# Mutating a nanobody against an amino-acid acetyltransferase

The target was an amino-acid acetyltransferase from Pseudomonadota, possibly a single domain of it, and the binder was a 115-residue nanobody.

Target sequence: MKLTTVSNKRRLIIEIGYFSLMKRDNSVIGCAALYPYPDEKTAELGCVVVSPEYRKNGLADILLQHIETQARAQGLTQLFCLTTHTSHWFMERGFAPAALSDLPAKKQAFYNAGRRSKPYVKSLN

Starting nanobody: QVQLVESGGGLVQAGGSLRLSCAASGFLLGFRSGYWYRQAPGKEREWVAAIFRDDGGTEYADSVKGRFTISRDNAKNTVYLQMNSLKPEDTAVYYCYVVRGNGYWGQGTQVTVSA

Co-folded model of the target and the binder:
Amino acid sequence: MKLTTVSNKRRLIIEIGYFSLMKRDNSVIGCAALYPYPDEKTAELGCVVVSPEYRKNGLADILLQHIETQARAQGLTQLFCLTTHTSHWFMERGFAPAALSDLPAKKQAFYNAGRRSKPYVKSLN
Amino acid sequence: QVQLVESGGGLVQAGGSLRLSCAASGFLLGFRSGYWYRQAPGKEREWVAAIFRDDGGTEYADSVKGRFTISRDNAKNTVYLQMNSLKPEDTAVYYCYVVRGNGYWGQGTQVTVSA
């Protein structure tokens, strides 16, 4: 378990399995997930979610920055995500549209074409 | 050994055009998606255009749609960025980016658009 103090006092990020949880006092107020594919030096960013009461405070950006730091510490050089409705948020933060064939082979094998999500990638270099 | 080399940058007046090239060695660009990014002084690197390996489809950032065209010449193993109707806000270092196991960046080429 790894603890990281955020610049706004009384906030902590706790890493449990694939998740990074942002807590204020004893409440979880945001989360993000990192699913590594080390053989391909990339990882899936699963979600970036902030509780409605804490939105508009830049906390989603803090969570993303934390995930990127975690991924770099693991030697990963790229992130990807699958999204339907938040593509502009990711593109403003350095993600670019990607082809399905740019994703890890294992992820391609489990991609559900019936879903409307599309892949986006970001270099961690 | 993988290498990407950008060229074609320079100084141009607003409304002008430039064509950037990204020549690859050590792998074939036709089997990979290609990307152009740019970075203005004091700003984060931002995506500009993509050309996909699967179908040769293209995508553009909103700020350059209708003015920039990405293309690929597989015989020359080169990706191009045709930049038309240039504006001072297009001033940046332009980078080619390709993913092949690892991500690879070129060294960049400077584009400066004067008023």
């Amino acid at each position: 378990m790894k603890l990281t103090t955020v610049s706004n006092k009384r906030r902590l990020i706790i890493e449990i399995g694939y998740f990074s949880l942002m807590k204020r006092d004893n409440s979880v107020i945001g989360c993000a997930a990192l699913y590594p594919y080390p053989d391909e030096k990339t990882a899936e960013l699963g979600c970036v979610v902030v509780s409605p009461e804490y939105r508009k405070n830049g906390l989603a950006d803090i969570l993303l920055q934390h995930i990127e730091t975690q991924a770099r510490a693991q030697g990963l050089t790229q992130l990807f995500c699958l999204t339907t409705h938040t593509s502009h948020w990711f593109m403003e933060r350095g993600f670019a549209p990607a082809a399905l064939s740019d994703l890890p082979a294992k992820k391609q094998a489990f991609y559900n074409a019936g879903r409307r999500s599309k892949p986006y990638v970001k270099s961690l270099n | 050994q993988v290498q990407l080399v950008e060229s074609g940058g320079g100084l141009v007046q607003a409304g002008g055009s430039l064509r950037l090239s990204c020549a690859a060695s050590g792998f074939l660009l036709g089997f990979r998606s290609g990307y152009w990014y740019r970075q203005a002084p004091g700003k984060e690197r931002e995506w500009v255009a993509a050309i996909f390996r699967d179908d040769g489809g293209t995508e553009y950032a909103d700020s350059v749609k209708g003015r920039f065209t990405i293309s690929r010449d597989n015989a020359k193993n080169t990706v191009y960025l045709q930049m038309n109707s240039l504006k001072p806000e297009d001033t940046a270092v332009y980078y080619c980016y390709v993913v092949r196991g690892n991500g690879y960046w070129g060294q960049g080429t400077q584009v400066t658009v004067s008023a």

The site took in the target's helical M91, the A96–A99 loop, helical S101 and D102, and strand residues including Q78, V121 and S123, with E40 and K41 nearby. Numbering is sequential along each chain rather than by an antibody scheme. Every complex was modelled, and every outcome was predicted from those models rather than measured.

Initially, the binder's Y35, W47, F52 and E59 covered the target's loop. Binder S33 and D54 hydrogen-bonded to target D102 and S101 respectively, while binder Y97, V99 and W105 lay against the strands. Each variant was made from the incumbent, the best design up to that point.

## Variant 1

For V to I at position 99 and N to Q at 102, the predicted verdict was favorable, and this became the incumbent. In CDR3, valine had rested against target Q78, whereas the longer isoleucine reached target D102 and V121, plausibly filling the space better. Glutamine, like asparagine, only grazed target K41 and T77. Binder R53 also gained a salt bridge to target D102.

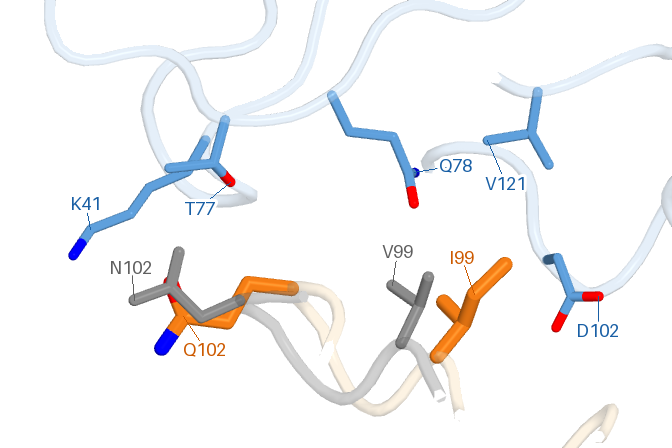
V to I at 99 and N to Q at 102 near target K41, Q78, D102 and V121, with old side chains gray, new ones orange and target residues blue. Dashes in these pictures mark polar contacts in a single prediction; the discussion ignores those that don't recur across predictions.

## Variant 2

Applied to the incumbent, G to P at position 30 and R to N at 32 favored predicted binding, and both were kept. Neither original CDR1 residue had held a steady contact. Asparagine now hydrogen-bonded to the backbone of target S101, which binder R53 released, and binder Y35 gained a hydrogen bond to target D102. Proline made no lasting contact but may have stiffened the loop.

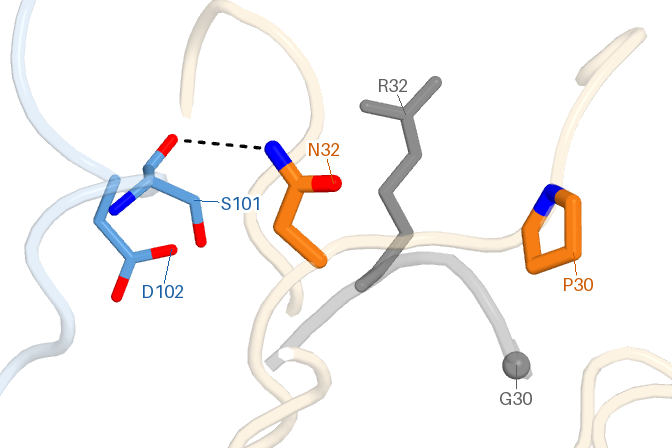
R to N at 32 and G to P at 30, with target S101 and D102.

## Variant 3

With N to S at position 32, F to L at 52 and I to V at 99, the model expected binding to fall, so the incumbent stayed. Each side chain shrank and lost something. Serine missed the target's S101 backbone, valine lost target V121, and leucine touched only target A98 where the CDR2 phenylalanine had spanned P97–A99. Binder R53 returned to target S101, apparently without compensating.

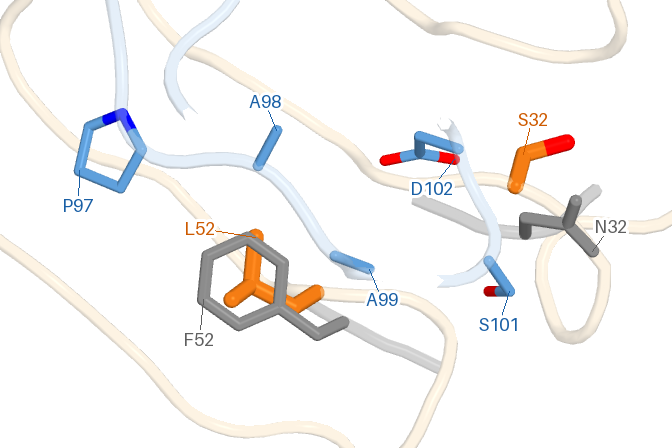
F to L at 52 and N to S at 32, with target P97–A99 and S101.

## Variant 4

The variant with Y to Q at position 35 and I to V at 99 performed far worse than the incumbent in the prediction. It could not be placed reliably, so its contacts are unknown. The tyrosine had leaned on target A96 while hydrogen-bonding to the P97 backbone and D102. Glutamine can donate hydrogen bonds, but probably could not replace the ring.

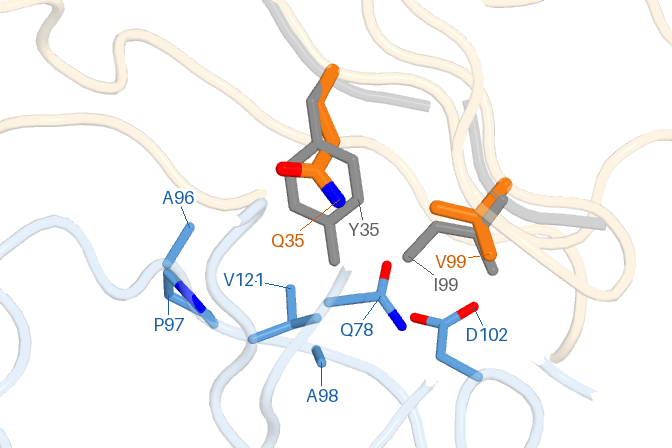
Y to Q at 35 and I to V at 99, overlaid on the earlier pose, with target A96, P97, D102 and V121.

## Variant 5

Mutated from S to R at position 33 and Y to G at 97, the binder was predicted to bind far less strongly. Arginine turned serine's hydrogen bond with target D102 into a salt bridge and also bonded to target S101. Glycine, however, gave up tyrosine's hold on target Q78 and S123. The pose shifted, and binder N32, Y35 and F52 all lost contacts, suggesting that the new charge pair came at the expense of fit.

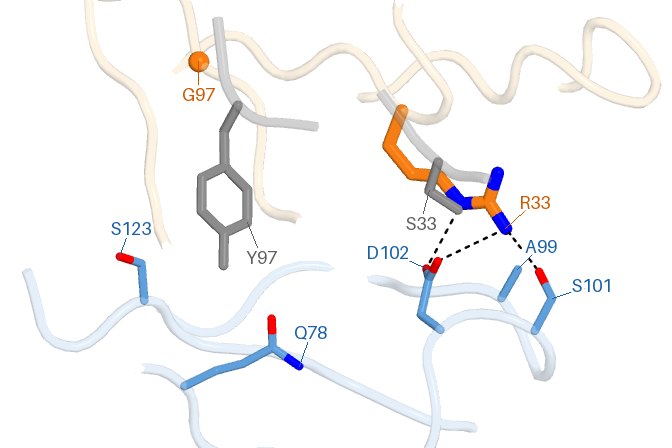
S to R at 33 and Y to G at 97, with target Q78, S101, D102 and S123.

## Variant 6

Given G to R at position 57 and Q to R at 102, predicted affinity decreased. Position 57 stayed clear of the target either way. At 102, glutamine had skimmed target E40 and K41, but arginine put a positive charge close to that lysine, a likely source of repulsion. Binder Y35 also lost its bond to target D102.

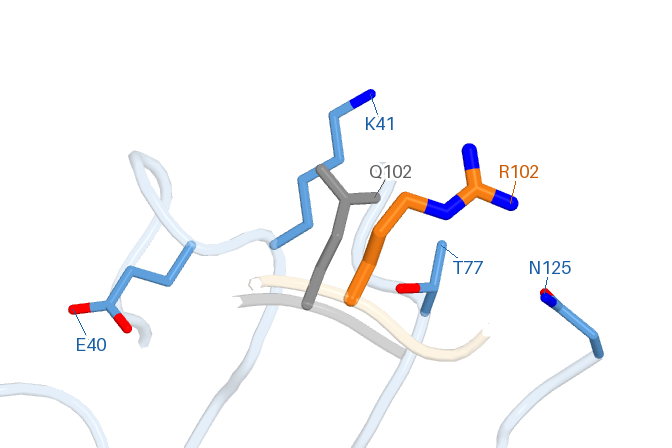
Q to R at 102, with target E40 and K41.

## Variant 7

For S to D at position 33 and Y to R at 35, the computed verdict was strongly unfavorable. Aspartate set a like charge beside target D102, where serine had donated a hydrogen bond. Arginine kept the bond to the target's P97 backbone and formed a salt bridge with D102, but lost the ring's contact with A96. Repulsion and poorer packing could both have contributed.

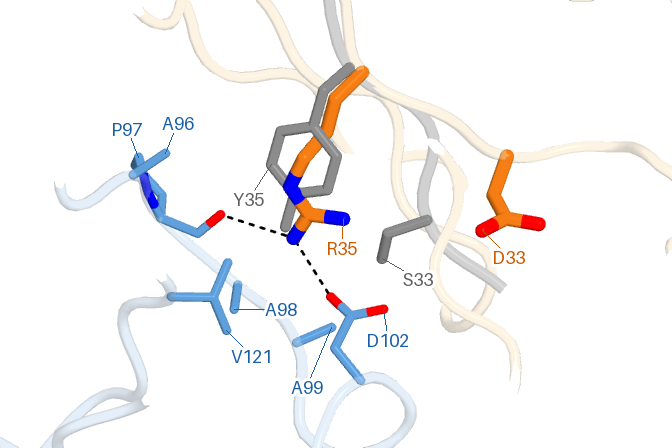
Y to R at 35 and S to D at 33, with target A96, P97 and D102.

## Variant 8

Introducing Y to D at position 35 and G to L at 101 heavily disfavored predicted binding. No dependable binding arrangement emerged. Aspartate removed the ring and would have brought negative charge toward target D102, while leucine added bulk to CDR3 where glycine had just brushed target E40.

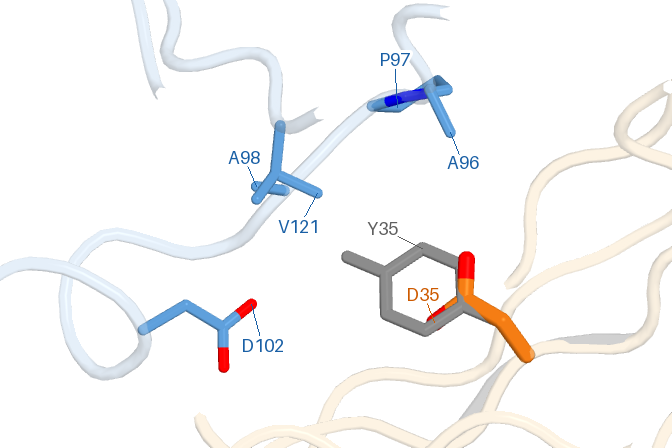
Y to D at 35, overlaid on the earlier pose, with target A96, P97 and D102.

## Variant 9

With F to I at position 52, D to F at 54 and Q to W at 102, the model expected binding to fall steeply. The binder's placement was uncertain. The mutations removed the flat ring over target P97–A99 and the carboxylate that bonded to target S101, and put a large indole near target E40 and K41. Any of these could have mattered.

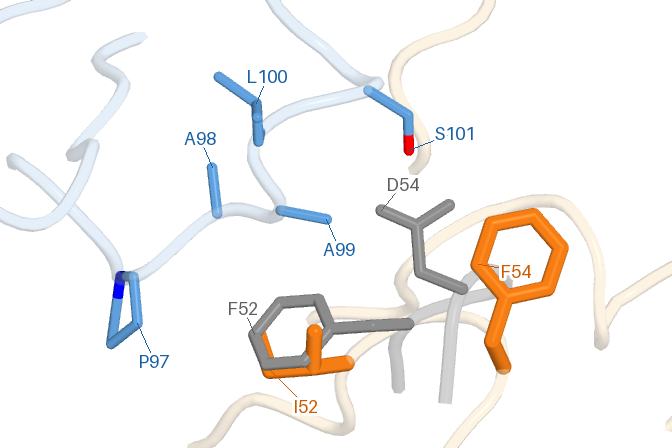
F to I at 52 and D to F at 54, with target P97–A99 and S101.

## Variant 10

The S to K at position 33 and F to E at 52 variant fared far worse than the incumbent in the model, which found no convincing orientation for it. Lysine complements target D102 in charge but may have been too long for serine's place. Glutamate seemed a poor match for the target's nonpolar P97–A99 stretch.

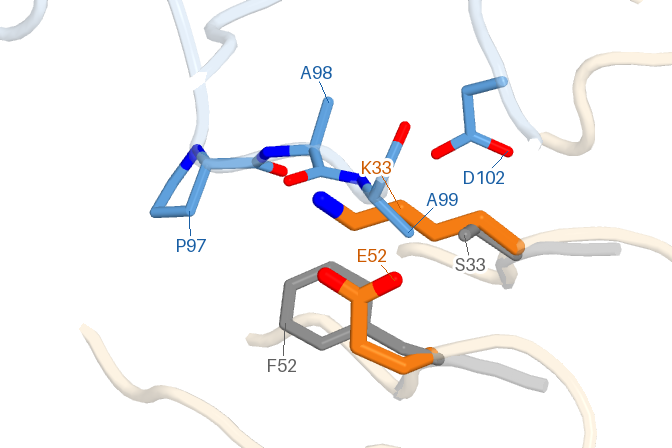
F to E at 52 and S to K at 33, overlaid on the earlier pose, with target P97–A99 and D102.

## Variant 11

After D to E at position 54 and G to A at 103, the nanobody was expected to bind much less strongly. The contacts did not explain this. Glutamate kept aspartate's hydrogen bond to target S101 and added one to its backbone. Glycine had lightly touched target Q78, and alanine brushed T77, S123 and N125 instead. Possibly CDR3 needed a backbone shape that glycine adopts more easily.

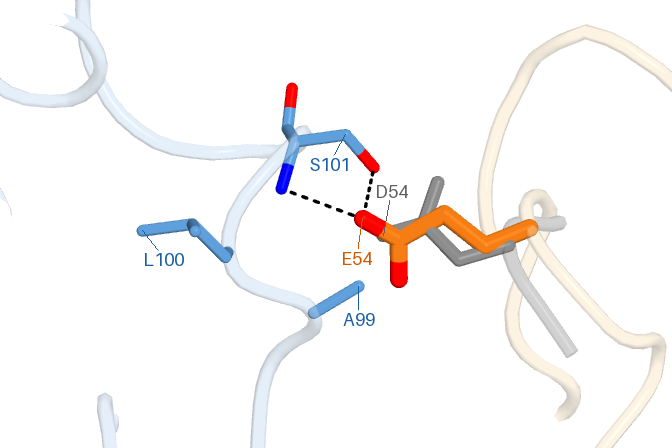
D to E at 54, with target A99, L100 and S101.

## Variant 12

With Y to R at position 97 and Q to I at 102, predicted affinity dropped sharply. Arginine stayed against target S123 and hydrogen-bonded to it, but lost tyrosine's bond to target Q78. Isoleucine made no persistent contact. Binder N32 and R45 also lost their bonds to the backbones of target S101 and N125, so the disturbance seemed to spread across the site.

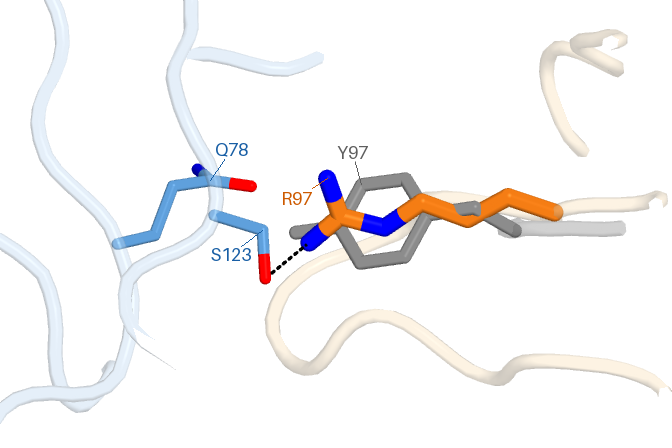
Y to R at 97, with target Q78 and S123.

## Variant 13

On S to R at position 33, F to L at 52 and I to L at 99, the modelled verdict was decidedly unfavorable. No trustworthy complex resulted. Arginine may have crowded target D102, while the leucines removed the ring over target P97–A99 and reshaped the side chain facing target V121.

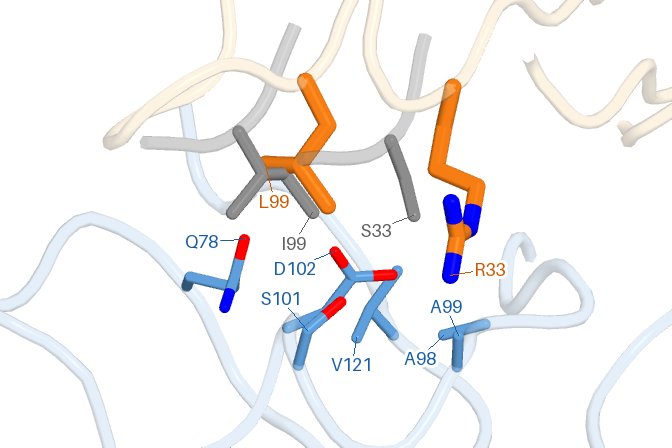
S to R at 33 and I to L at 99, with target S101, D102 and V121.

## Variant 14

Applied together, N to R at position 32 and G to S at 103 disfavored predicted binding. Serine added hydrogen bonds to target S123 and the T77 backbone. Arginine lost asparagine's bond to the backbone of target S101, binder R53 moved back there, and binder Y35 let go of target D102. This largely reversed the contact changes of variant 2, suggesting that asparagine helped organize this region.

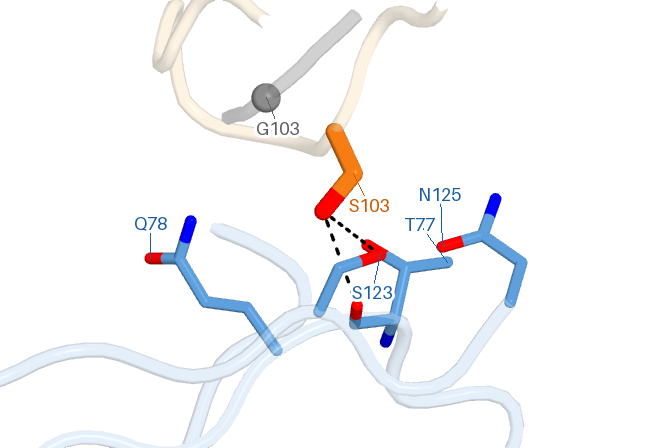
G to S at 103, with target T77, Q78 and S123.

## Variant 15

For N to G at position 32 and G to A at 103, the model expected a large fall in binding. Glycine lost the bond to the target's S101 backbone, which binder R53 again took over, and alanine merely grazed target T77. Alanine at 103 had now appeared in two large losses, making it suspect, though it was never tested alone.

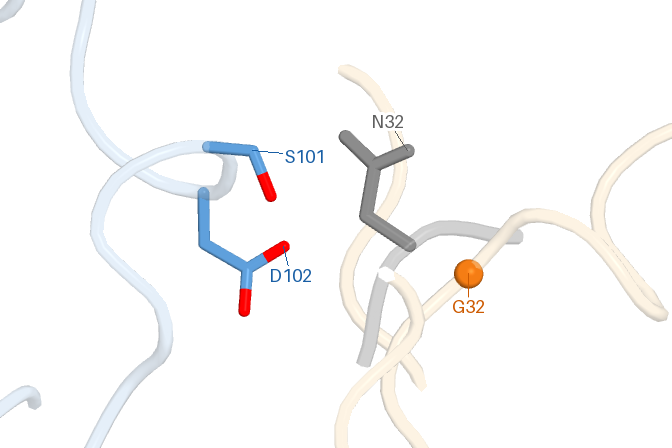
N to G at 32, with target S101 and D102.

## Variant 16

The variant with L to G at position 29, D to E at 54 and Q to E at 102 outperformed the incumbent in the prediction and replaced it. Position 29 made no steady contact before or after, and E54 preserved the hydrogen bond to target S101. Binder E102 turned a glancing contact into packing and a salt bridge with target K41, the likeliest source of the gain and the converse of variant 6. Binder Y35 lost its bond to target D102, which therefore seemed dispensable. The tolerance of E54 here also cast further suspicion on alanine at 103 in variant 11.

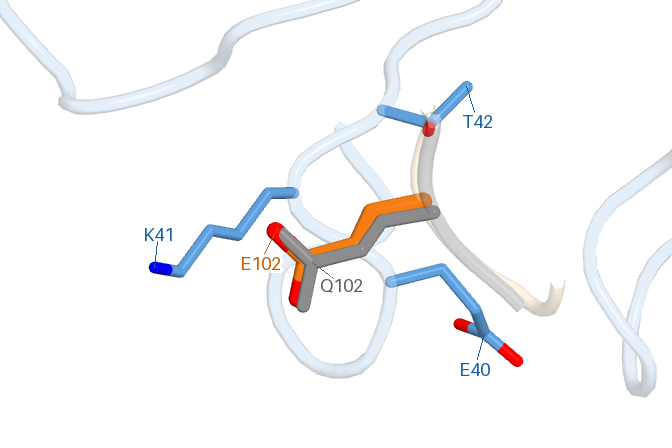
Q to E at 102, with target E40, K41 and T42.

## Variant 17

Carrying N to H at position 32 and S to M at 33, the binder was predicted to bind far less strongly than the new incumbent. The model could not position it with confidence. N32 had held the backbone of target S101, and S33 had bonded to target D102 through both side chain and backbone. Bulkier residues probably obstructed this close approach, and methionine lacks serine's hydroxyl.

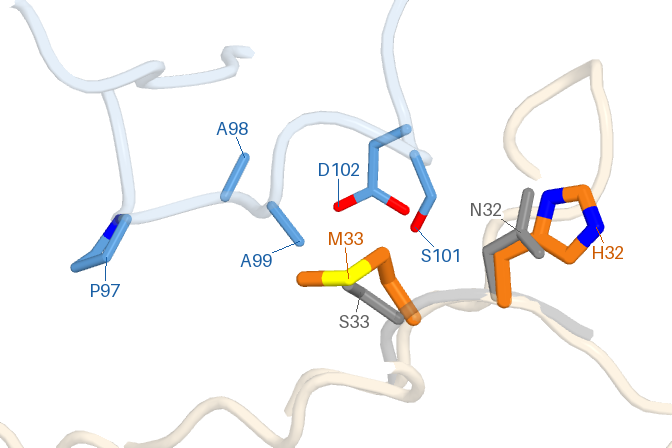
S to M at 33 and N to H at 32, overlaid on the earlier pose, with target S101 and D102.

## Variant 18

Given S to R at position 33 and F to L at 52, computed affinity decreased greatly, with no reliable placement. This echoed variant 13 while leaving binder I99 intact. Giving up both the small hydroxyl at target D102 and the ring over target P97–A99 thus appeared sufficient to unsettle the complex.

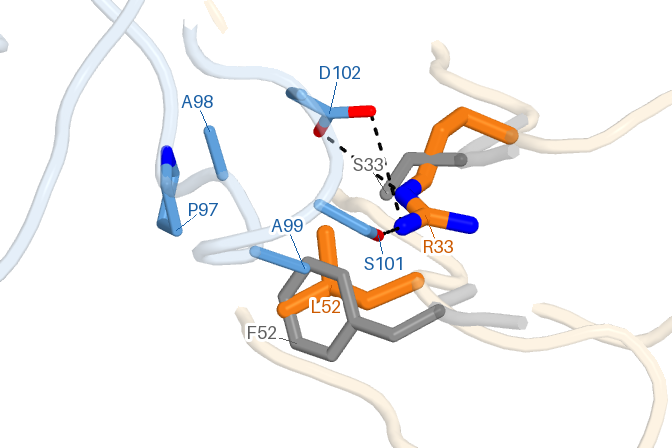
S to R at 33 and F to L at 52, with target P97–A99 and D102.

## Variant 19

For Y to K at position 35 and G to Y at 103, the predicted verdict was very unfavorable. Lysine kept the bond to the target's P97 backbone but lost tyrosine's packing against A96 and V121. The new tyrosine lay against target T42 and Q78 and hydrogen-bonded to Q78. Meanwhile, binder S33 lost its backbone bond to target D102 and binder I99 left target V121, suggesting that peripheral gains could not offset a loosened center.

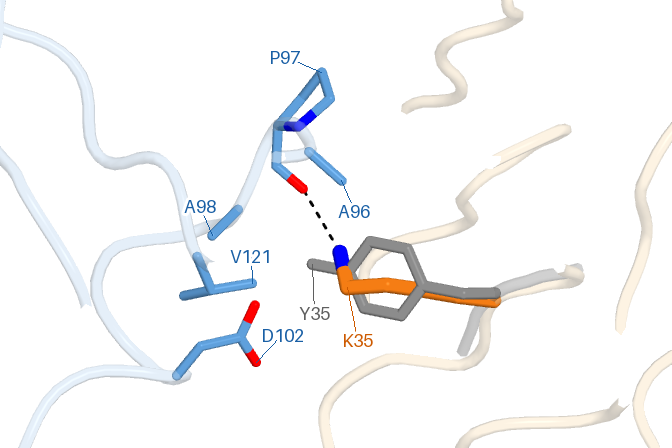
Y to K at 35, with target A96, P97 and V121.

## What the target wants from a binder

The best design was variant 16, which also carried the mutations of variants 1 and 2. It had a confidently modelled interface and was predicted to bind far better than the starting nanobody.

Final nanobody: QVQLVESGGGLVQAGGSLRLSCAASGFLGPFNSGYWYRQAPGKEREWVAAIFREDGGTEYADSVKGRFTISRDNAKNTVYLQMNSLKPEDTAVYYCYVIRGEGYWGQGTQVTVSA

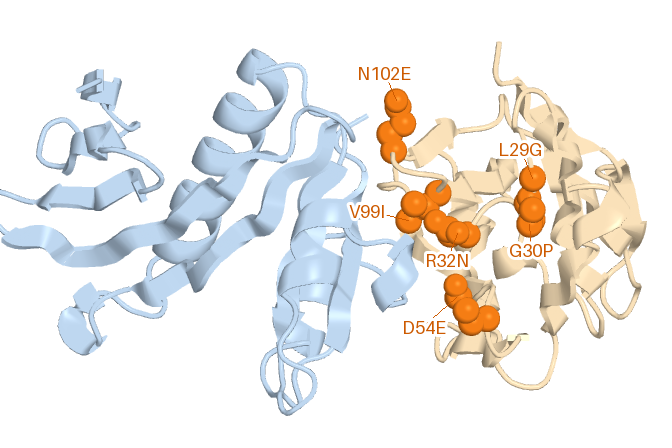
The final complex, with the target pale blue, the binder pale orange and side chains that differ from the start as orange spheres.

Mutations always came in groups, so single-position preferences remain inferences. The predictions favored aromatic cover for the target's nonpolar loop, from binder Y35, F52 and the unvaried W47, with I99 reaching target V121. At target S101 and D102, they favored compact hydrogen-bonding residues, binder N32 and S33, along with either aspartate or glutamate at 54. Along the strands, binder Y97 and the unvaried W105 held target S123, Y97 also bonded to Q78, and an acidic residue at binder position 102 suited target K41.

The predictions argued against replacing the rings at binder positions 35, 52 or 97, putting bulk or charge at 33, placing a positive charge at 102, or giving up glycine at 103. Salt bridges to target D102 from position 33 or 35 never rescued a variant, and added contacts seemed useful only when the central fit survived.